Mutating a minibinder against a DUF3291 protein

The target was a DUF3291 domain-containing protein from Bacteroidota.

Target sequence: MLIVATELHVRNFWKFIPFVKYSTRSTKQAKQAEGCLHVWVGNKGWRIGYTLTAWKDKASMQHYRNTGPHKVAMQQIANLSKQYKTLVWEAEQLPDWKEAKAKLDEIAFKQLK

Starting binder sequence: SKEIEEKLNKAIALLQKVKSGESEDPEADADEAIALLMQILHRLIKEGDDELLELVFDTVEKEVLNN

Modelled complex:
């Protein structure tokens, strides 16, 4: 299965509300998407958003990523967040968030203007 | 749902007060507003009321962010 984990830091307090809006729409899209095996969303207060998704294959994940609400959310990512990072890897079974967070901690954030 | 409307109105009022600089404790008012909004959102997501969920987002954006 293909695992996708994301950590996103919200740009400022006032962006939290539109961030939750886009995150909620994207989560609903993922839960209904063909090939989606798992969706988990977490947060640390208003400042940090976390996602963990699992996909049957890369094609299913790319279709989700490039269409609908998630496509719209990506168009807004620089307005909503100051930095984020995403890691994609293959796994035999679904990792828990602790394992995914450990992998995310090994890579650098993408800074947004 | 009168309870949701009351929570939403309170959250909006708190956020407007923080944004205007009239809040005596902006951090506390912001924390309370976020807690109220998360209660509303969790309930509407659990109930599957997508129309009211979108209305909540639209209302907050209009009354706080775009005002």
């Amino acid at each position: 299965m293909l695992i996708v984990a994301t950590e996103l830091h919200v740009r400022n307090f006032w962006k939290f509300i539109p961030f939750v809006k886009y995150s909620t729409r994207s989560t609903k899209q993922a839960k209904q998407a063909e090939g989606c095996l798992h969706v988990w969303v977490g947060n640390k207060g208003w400042r940090i958003g976390y996602t963990l998704t699992a996909w049957k294959d890369k094609a299913s994940m790319q279709h989700y990523r490039n269409t609908g609400p998630h496509k719209v959310a990506m168009q807004q990512i620089a307005n909503l967040s100051k930095q984020y990072k995403t890691l994609v890897w293959e796994a035999e079974q679904l990792p828990d968030w602790k394992e995914a967070k450990a992998k995310l901690d090994e890579i650098a954030f993408k800074q947004l203007k | 749902s009168k309870e949701i409307e009351e929570k939403l109105n309170k959250a909006i009022a708190l956020l407007q007060k923080v944004k205007s600089g009239e809040s005596e404790d902006p951090e506390a008012d912001a924390d309370e507003a976020i807690a109220l909004l998360m209660q509303i959102l969790h309930r509407l997501i659990k109930e599957g009321d997508d129309e009211l969920l979108e209305l909540v987002f639209d209302t907050v954006e209009k009354e706080v962010l775009n005002n």

All structures and binding outcomes here were computed predictions, untested by experiment.

1. The first step mutated binder isoleucine 34 to phenylalanine and glutamate 61 to glutamine, which was expected to leave binding about as it was. The new ring kept the target's Phe16 and traded its Phe13 for Gly45 and Trp46, while Gln61 lost the salt bridge to target Lys21. A gain may have offset a loss. The starting sequence remained the working design.

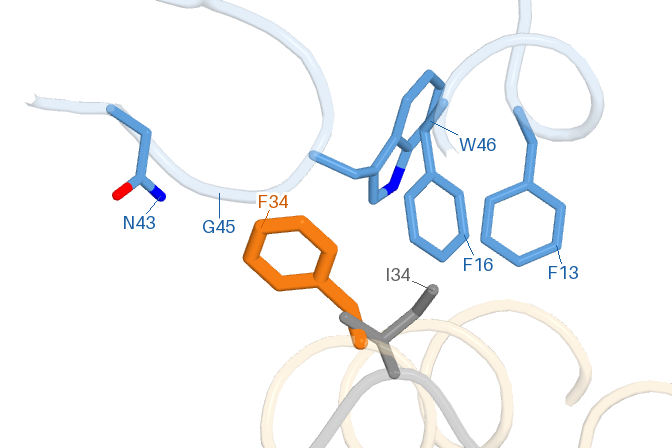
Binder isoleucine 34 (gray) to phenylalanine (orange), with target Phe13, Phe16, Gly45 and Trp46 (blue). Throughout, dashed lines are the polar contacts of just the one model drawn; only those that persist from model to model count as bonds in the text.

2. Next came alanine 30 to glycine and methionine 38 to arginine in the binder. Predicted binding verdict: improved. Gly30 only grazed target Phe13, where alanine had rested. Arg38 kept target Phe16, reached Asn43 and hydrogen-bonded to the Gly45 backbone, plausibly outweighing that loss. Both mutations were carried forward.

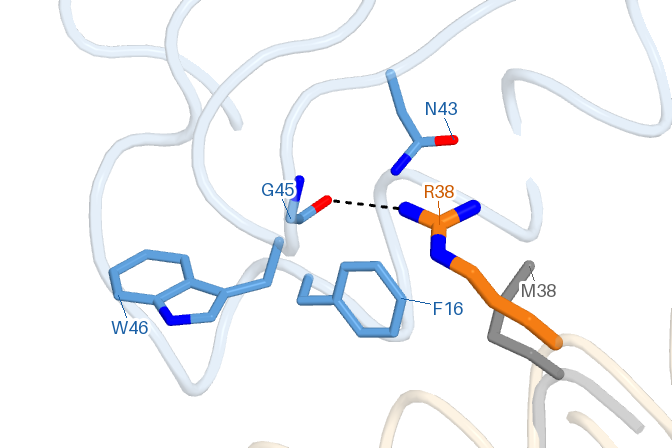
Methionine 38 to arginine, with target Phe16, Asn43 and Gly45.

3. Binder arginine 38 to leucine, with phenylalanine 57 to glutamine, appeared highly detrimental to modelled binding. Leu38 held only target Phe16. Gln57 hydrogen-bonded to target Thr24 and the Val20 backbone, perhaps a poor exchange for the ring's nonpolar cover there. Neither was kept.

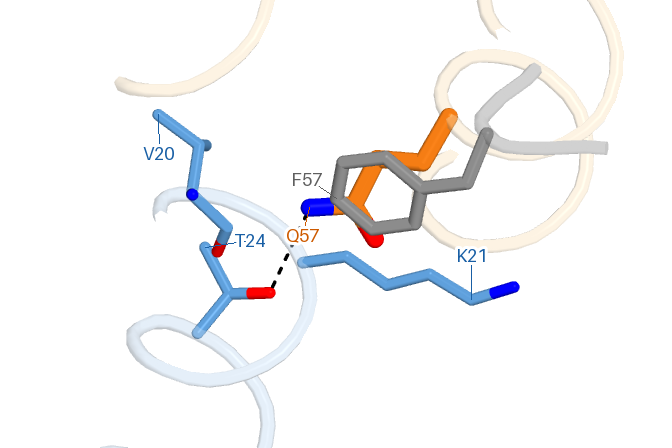
Phenylalanine 57 to glutamine, with target Val20, Lys21 and Thr24.

4. Mutating binder arginine 38 to histidine and glutamate 54 to lysine was expected to weaken binding greatly, and both were dropped. No reliable complex emerged, leaving the new contacts unknown. Glu54 had paired with target Arg25, which lysine might repel, and histidine may have fallen short of target Gly45.

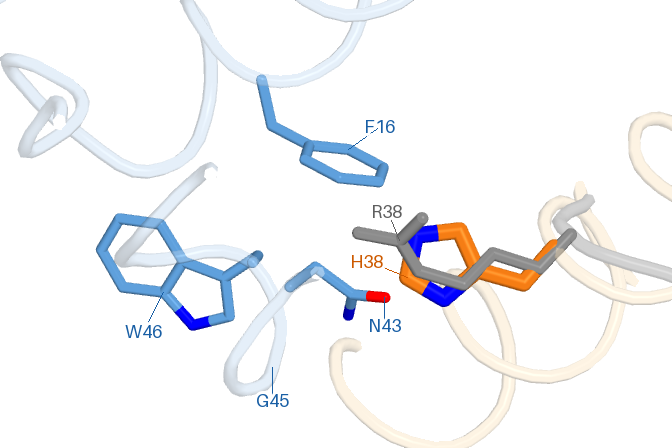
Arginine 38 to histidine, with target Phe16, Asn43 and Gly45.

5. Computed binding verdict, phenylalanine 57 to asparagine and glutamate 61 to arginine in the binder: sharply worsened. Both positions left target Lys21 as the binder shifted, Asn57 meeting the target's Ile17 and Arg61 its Trp14. Binder Leu15 and Val18, on the first helix, lost their hold around target Phe13 and Trp14. The working design stood.

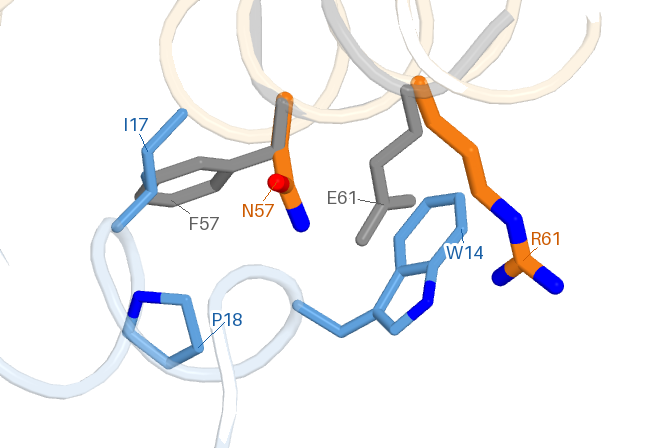
Phenylalanine 57 to asparagine and glutamate 61 to arginine, the old binder overlaid on the new pose, with target Trp14 and Ile17.

6. Binder arginine 38 to serine, with glutamate 61 to isoleucine, appeared very damaging to predicted binding and was discarded. The binder could not be placed with confidence. Serine presumably lacked arginine's reach across target Phe16 and Asn43, and isoleucine had no charge to offer target Lys21.

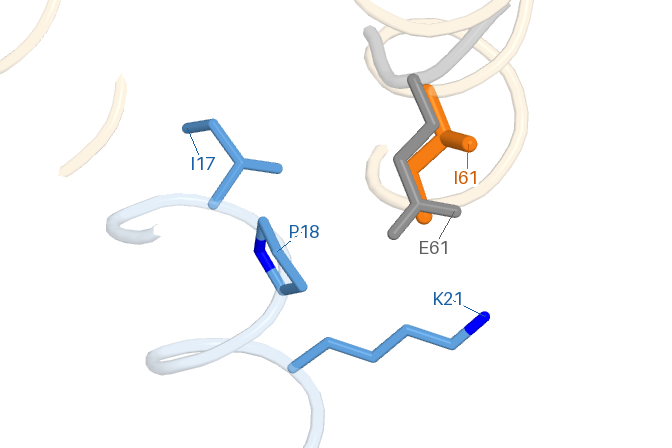
Glutamate 61 to isoleucine, with target Ile17, Pro18 and Lys21.

7. Changing binder arginine 38 to lysine and glutamate 61 to proline was expected to weaken binding severely. The bound arrangement was uncertain. Lysine preserved the charge but not arginine's broad hydrogen-bonding tip, while proline removed the partner of target Lys21 and may have distorted the third helix. Neither survived.

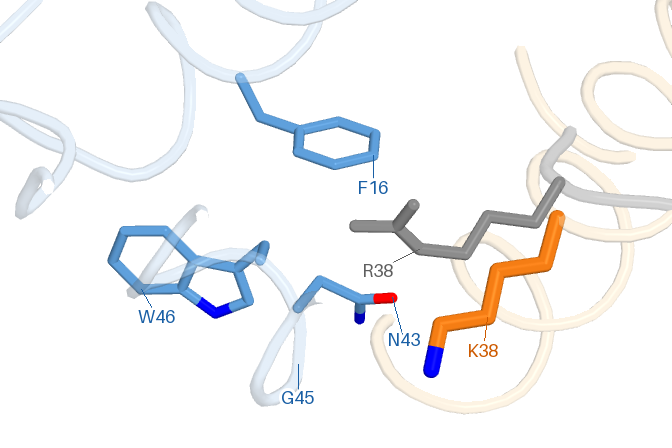
Arginine 38 to lysine, overlaid on the earlier pose, with target Phe16, Asn43 and Gly45.

8. For binder arginine 38 to serine and valine 64 to isoleucine, the predicted verdict was much worse binding, with no dependable placement. Val64 had leaned on target Trp14, and isoleucine was a modest enlargement, so suspicion fell on losing arginine's contacts, as in step 6. Both were set aside.

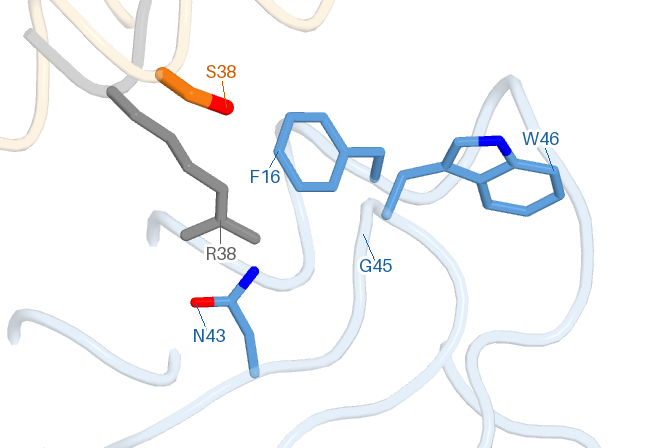
Arginine 38 to serine, with target Phe16, Asn43 and Gly45.

9. Binder phenylalanine 57 to histidine, with glutamate 61 to threonine, appeared strongly detrimental to computed binding and was rejected. No trustworthy complex was available to explain it. Possibly the more polar ring suited target Val20 poorly, just as the salt bridge to neighboring Lys21 disappeared.

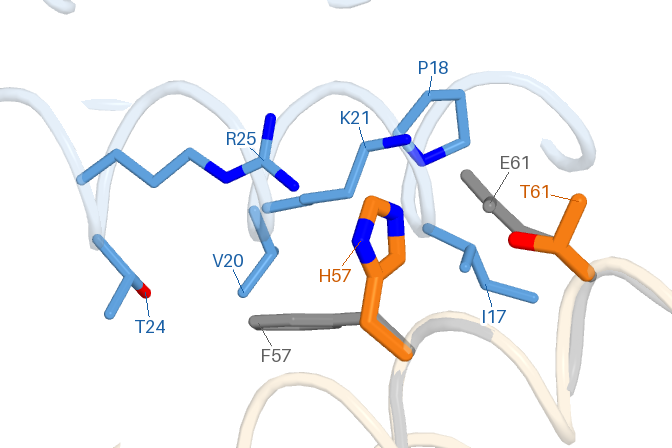
Phenylalanine 57 to histidine and glutamate 61 to threonine, overlaid on the earlier pose, with target Val20, Lys21 and Thr24.

10. Binder phenylalanine 57 to tyrosine, with glutamate 61 to lysine, was expected to make binding far weaker. Again the binder's position was unresolved. Lysine might have repelled target Lys21, glutamate's former partner, so tyrosine's added hydroxyl could not be judged separately. The working design was unchanged.

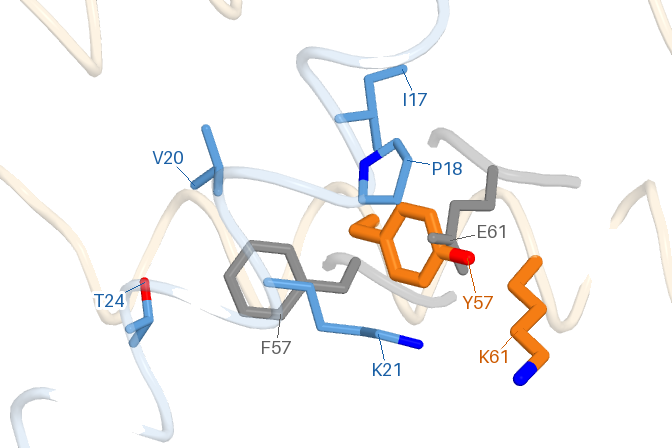
Phenylalanine 57 to tyrosine and glutamate 61 to lysine, with target Val20, Lys21 and Thr24.

11. Modelled binding verdict, leucine 37 to phenylalanine and aspartate 50 to tryptophan in the binder: improved. Leu37 had lacked a consistent partner, whereas Phe37 covered target Phe16, Ile17 and Val20. Trp50 gave up aspartate's salt bridge to target Lys28 but lay against that residue, Thr24 and Lys31. Burying more nonpolar surface probably helped, and both mutations were adopted.

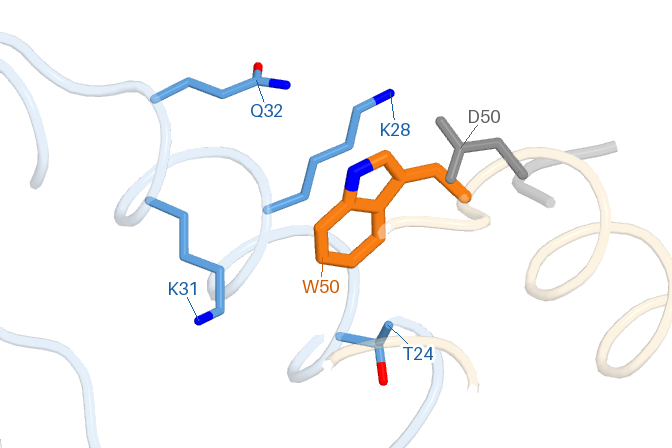
Aspartate 50 to tryptophan, with target Thr24, Lys28 and Lys31.

12. Binder arginine 38 to methionine, with phenylalanine 57 to isoleucine, appeared beneficial to predicted binding, and both were kept. Met38 retained target Phe16 and Asn43 without the Gly45 hydrogen bond, and Ile57 covered target Val20, Lys21 and Thr24 as the ring had. With contacts also lost elsewhere, the interface offered no clear explanation.

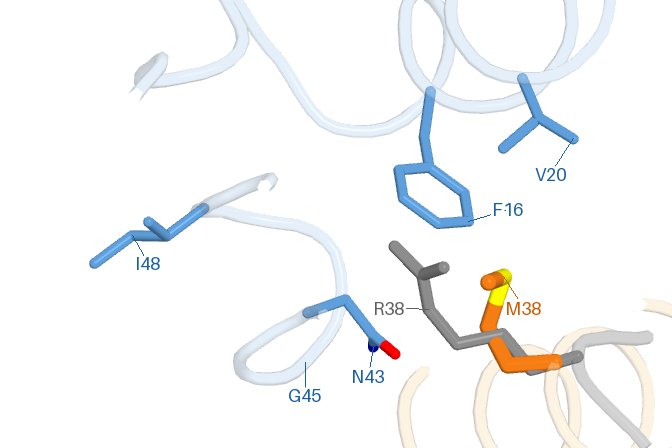
Arginine 38 to methionine, with target Phe16, Asn43 and Gly45.

13. Mutating binder leucine 41 to phenylalanine and histidine 42 to arginine was expected to weaken binding. Arg42 preserved the hydrogen bond to target Asn43. Phe41 added target Phe16 and Ile17 to leucine's Val20 contact, but binder Phe37 lost Phe16 and Val20 while regaining Ile17. The two rings may have competed for one patch. Neither mutation was retained.

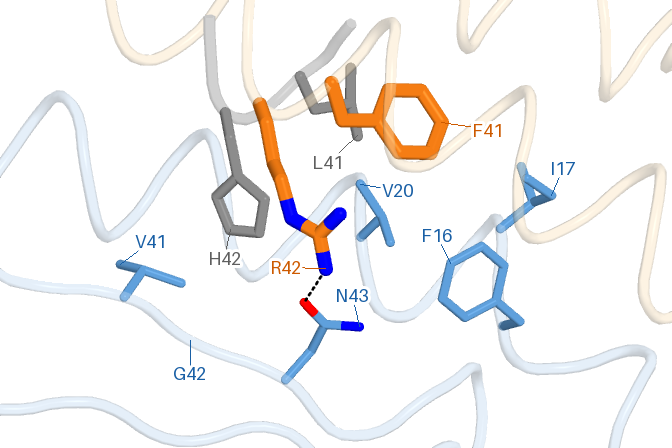
Leucine 41 to phenylalanine and histidine 42 to arginine, with target Phe16, Ile17, Val20 and Asn43.

14. For binder valine 18 to isoleucine and leucine 41 to lysine, the computed binding verdict was roughly steady. Ile18 still met target Trp14, and Lys41 still touched target Val20, presumably through its hydrocarbon stem. The working design stayed as it was.

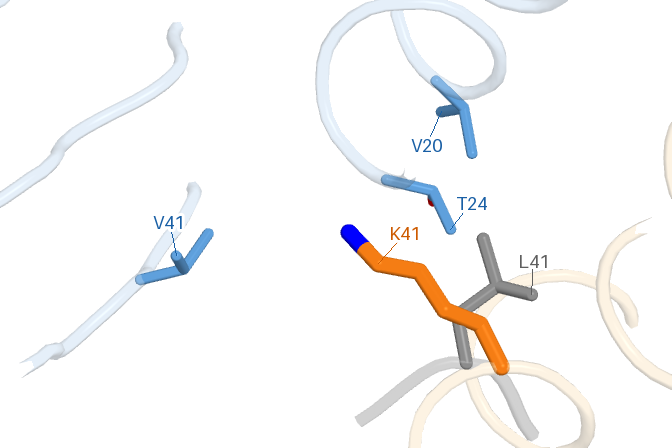
Leucine 41 to lysine, with target Val20, Thr24 and Val41.

15. Binder tryptophan 50 to glutamate, with glutamate 61 to glutamine, appeared very harmful to modelled binding, and no credible complex resulted. Gln61 had been tolerated in step 1, albeit among different neighbors, so losing tryptophan's cover of target Thr27, Lys28 and Lys31 seemed a likely contributor. Both were dropped.

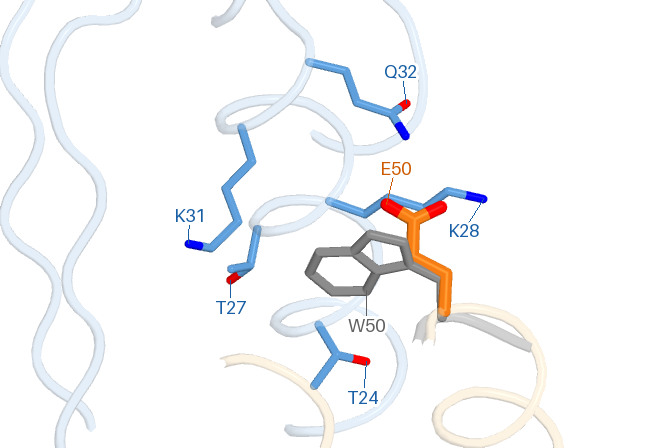
Tryptophan 50 to glutamate, overlaid on the earlier pose, with target Thr27, Lys28 and Lys31.

16. Binder histidine 42 to arginine, with leucine 53 to isoleucine, was expected to improve binding, and both joined the working design. Arg42 maintained the hydrogen bond to target Asn43, Ile53 stayed against target Thr24, and binder Phe37 regained target Ile17, hinting at subtle repacking. This also made Phe41 the likelier culprit in step 13.

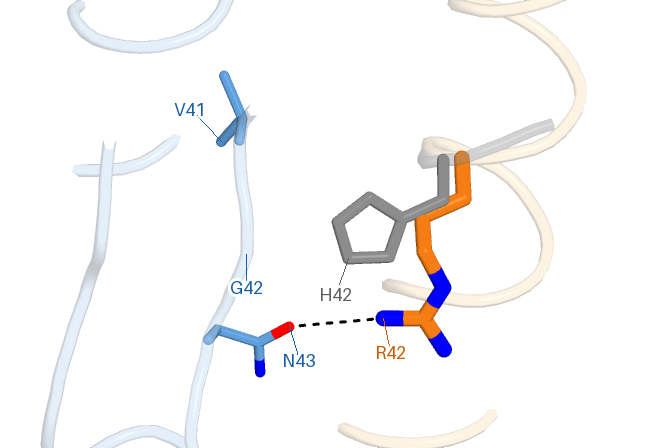
Histidine 42 to arginine, with target Val41, Gly42 and Asn43.

17. Binder alanine 11 to glycine, with phenylalanine 37 to leucine, appeared largely inconsequential for predicted binding. Position 11 had no lasting target contact either way. Leu37 gave up the ring's contacts with target Phe16, Ile17 and Val20, and why that cost so little was unclear. Neither was carried forward.

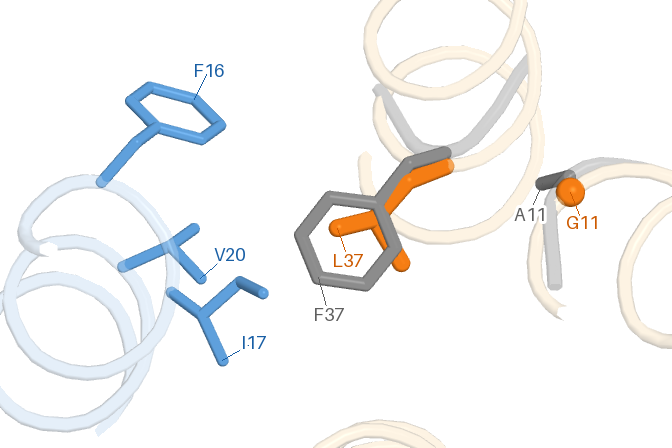
Phenylalanine 37 to leucine and alanine 11 to glycine, with target Phe16, Ile17 and Val20.

The best design came from step 16, with a confidently modelled interface and far better predicted binding than the start. It carried Gly30, Phe37, Arg42, Trp50, Ile53 and Ile57, with Met38 restored.

Final binder sequence: SKEIEEKLNKAIALLQKVKSGESEDPEADGDEAIALFMQILRRLIKEGDWELIELVIDTVEKEVLNN

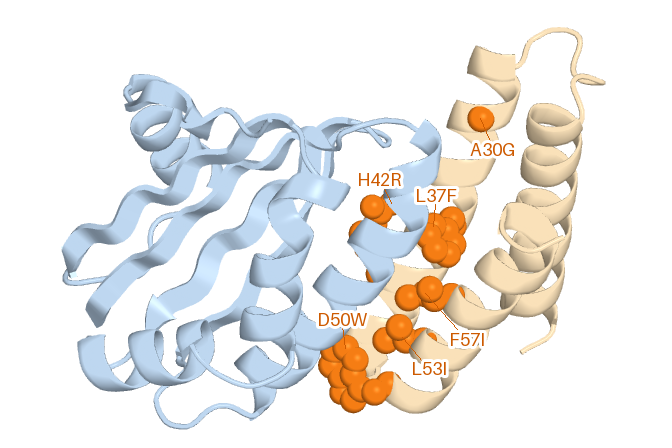
The final complex, with the target pale blue, the binder pale orange and side chains differing from the start as orange spheres.

The predictions favored broad nonpolar cover of the target's helical face. Binder Leu15, Val18, Val60, Val64 and Leu65 gathered around target Phe13, Trp14 and Ile17, while binder Ile34, Phe37 and Met38 met target Phe16. The favored designs had isoleucine or phenylalanine at 57, over target Val20, and tryptophan at 50, against target Lys28 and Lys31. Methionine or arginine suited 38, and the ring at 37 seemed dispensable. Polar contacts completed the interface, with binder Arg42, Glu54 and Glu61 meeting target Asn43, Arg25 and Lys21, respectively.

The predictions disfavored designs with polar residues at binder position 57, shorter ones at 38, positive charges at 54 or 61, proline in the third helix, glutamate replacing Trp50, or a second ring at 41 beside Phe37. Because mutations always came in pairs, each preference remained an inference.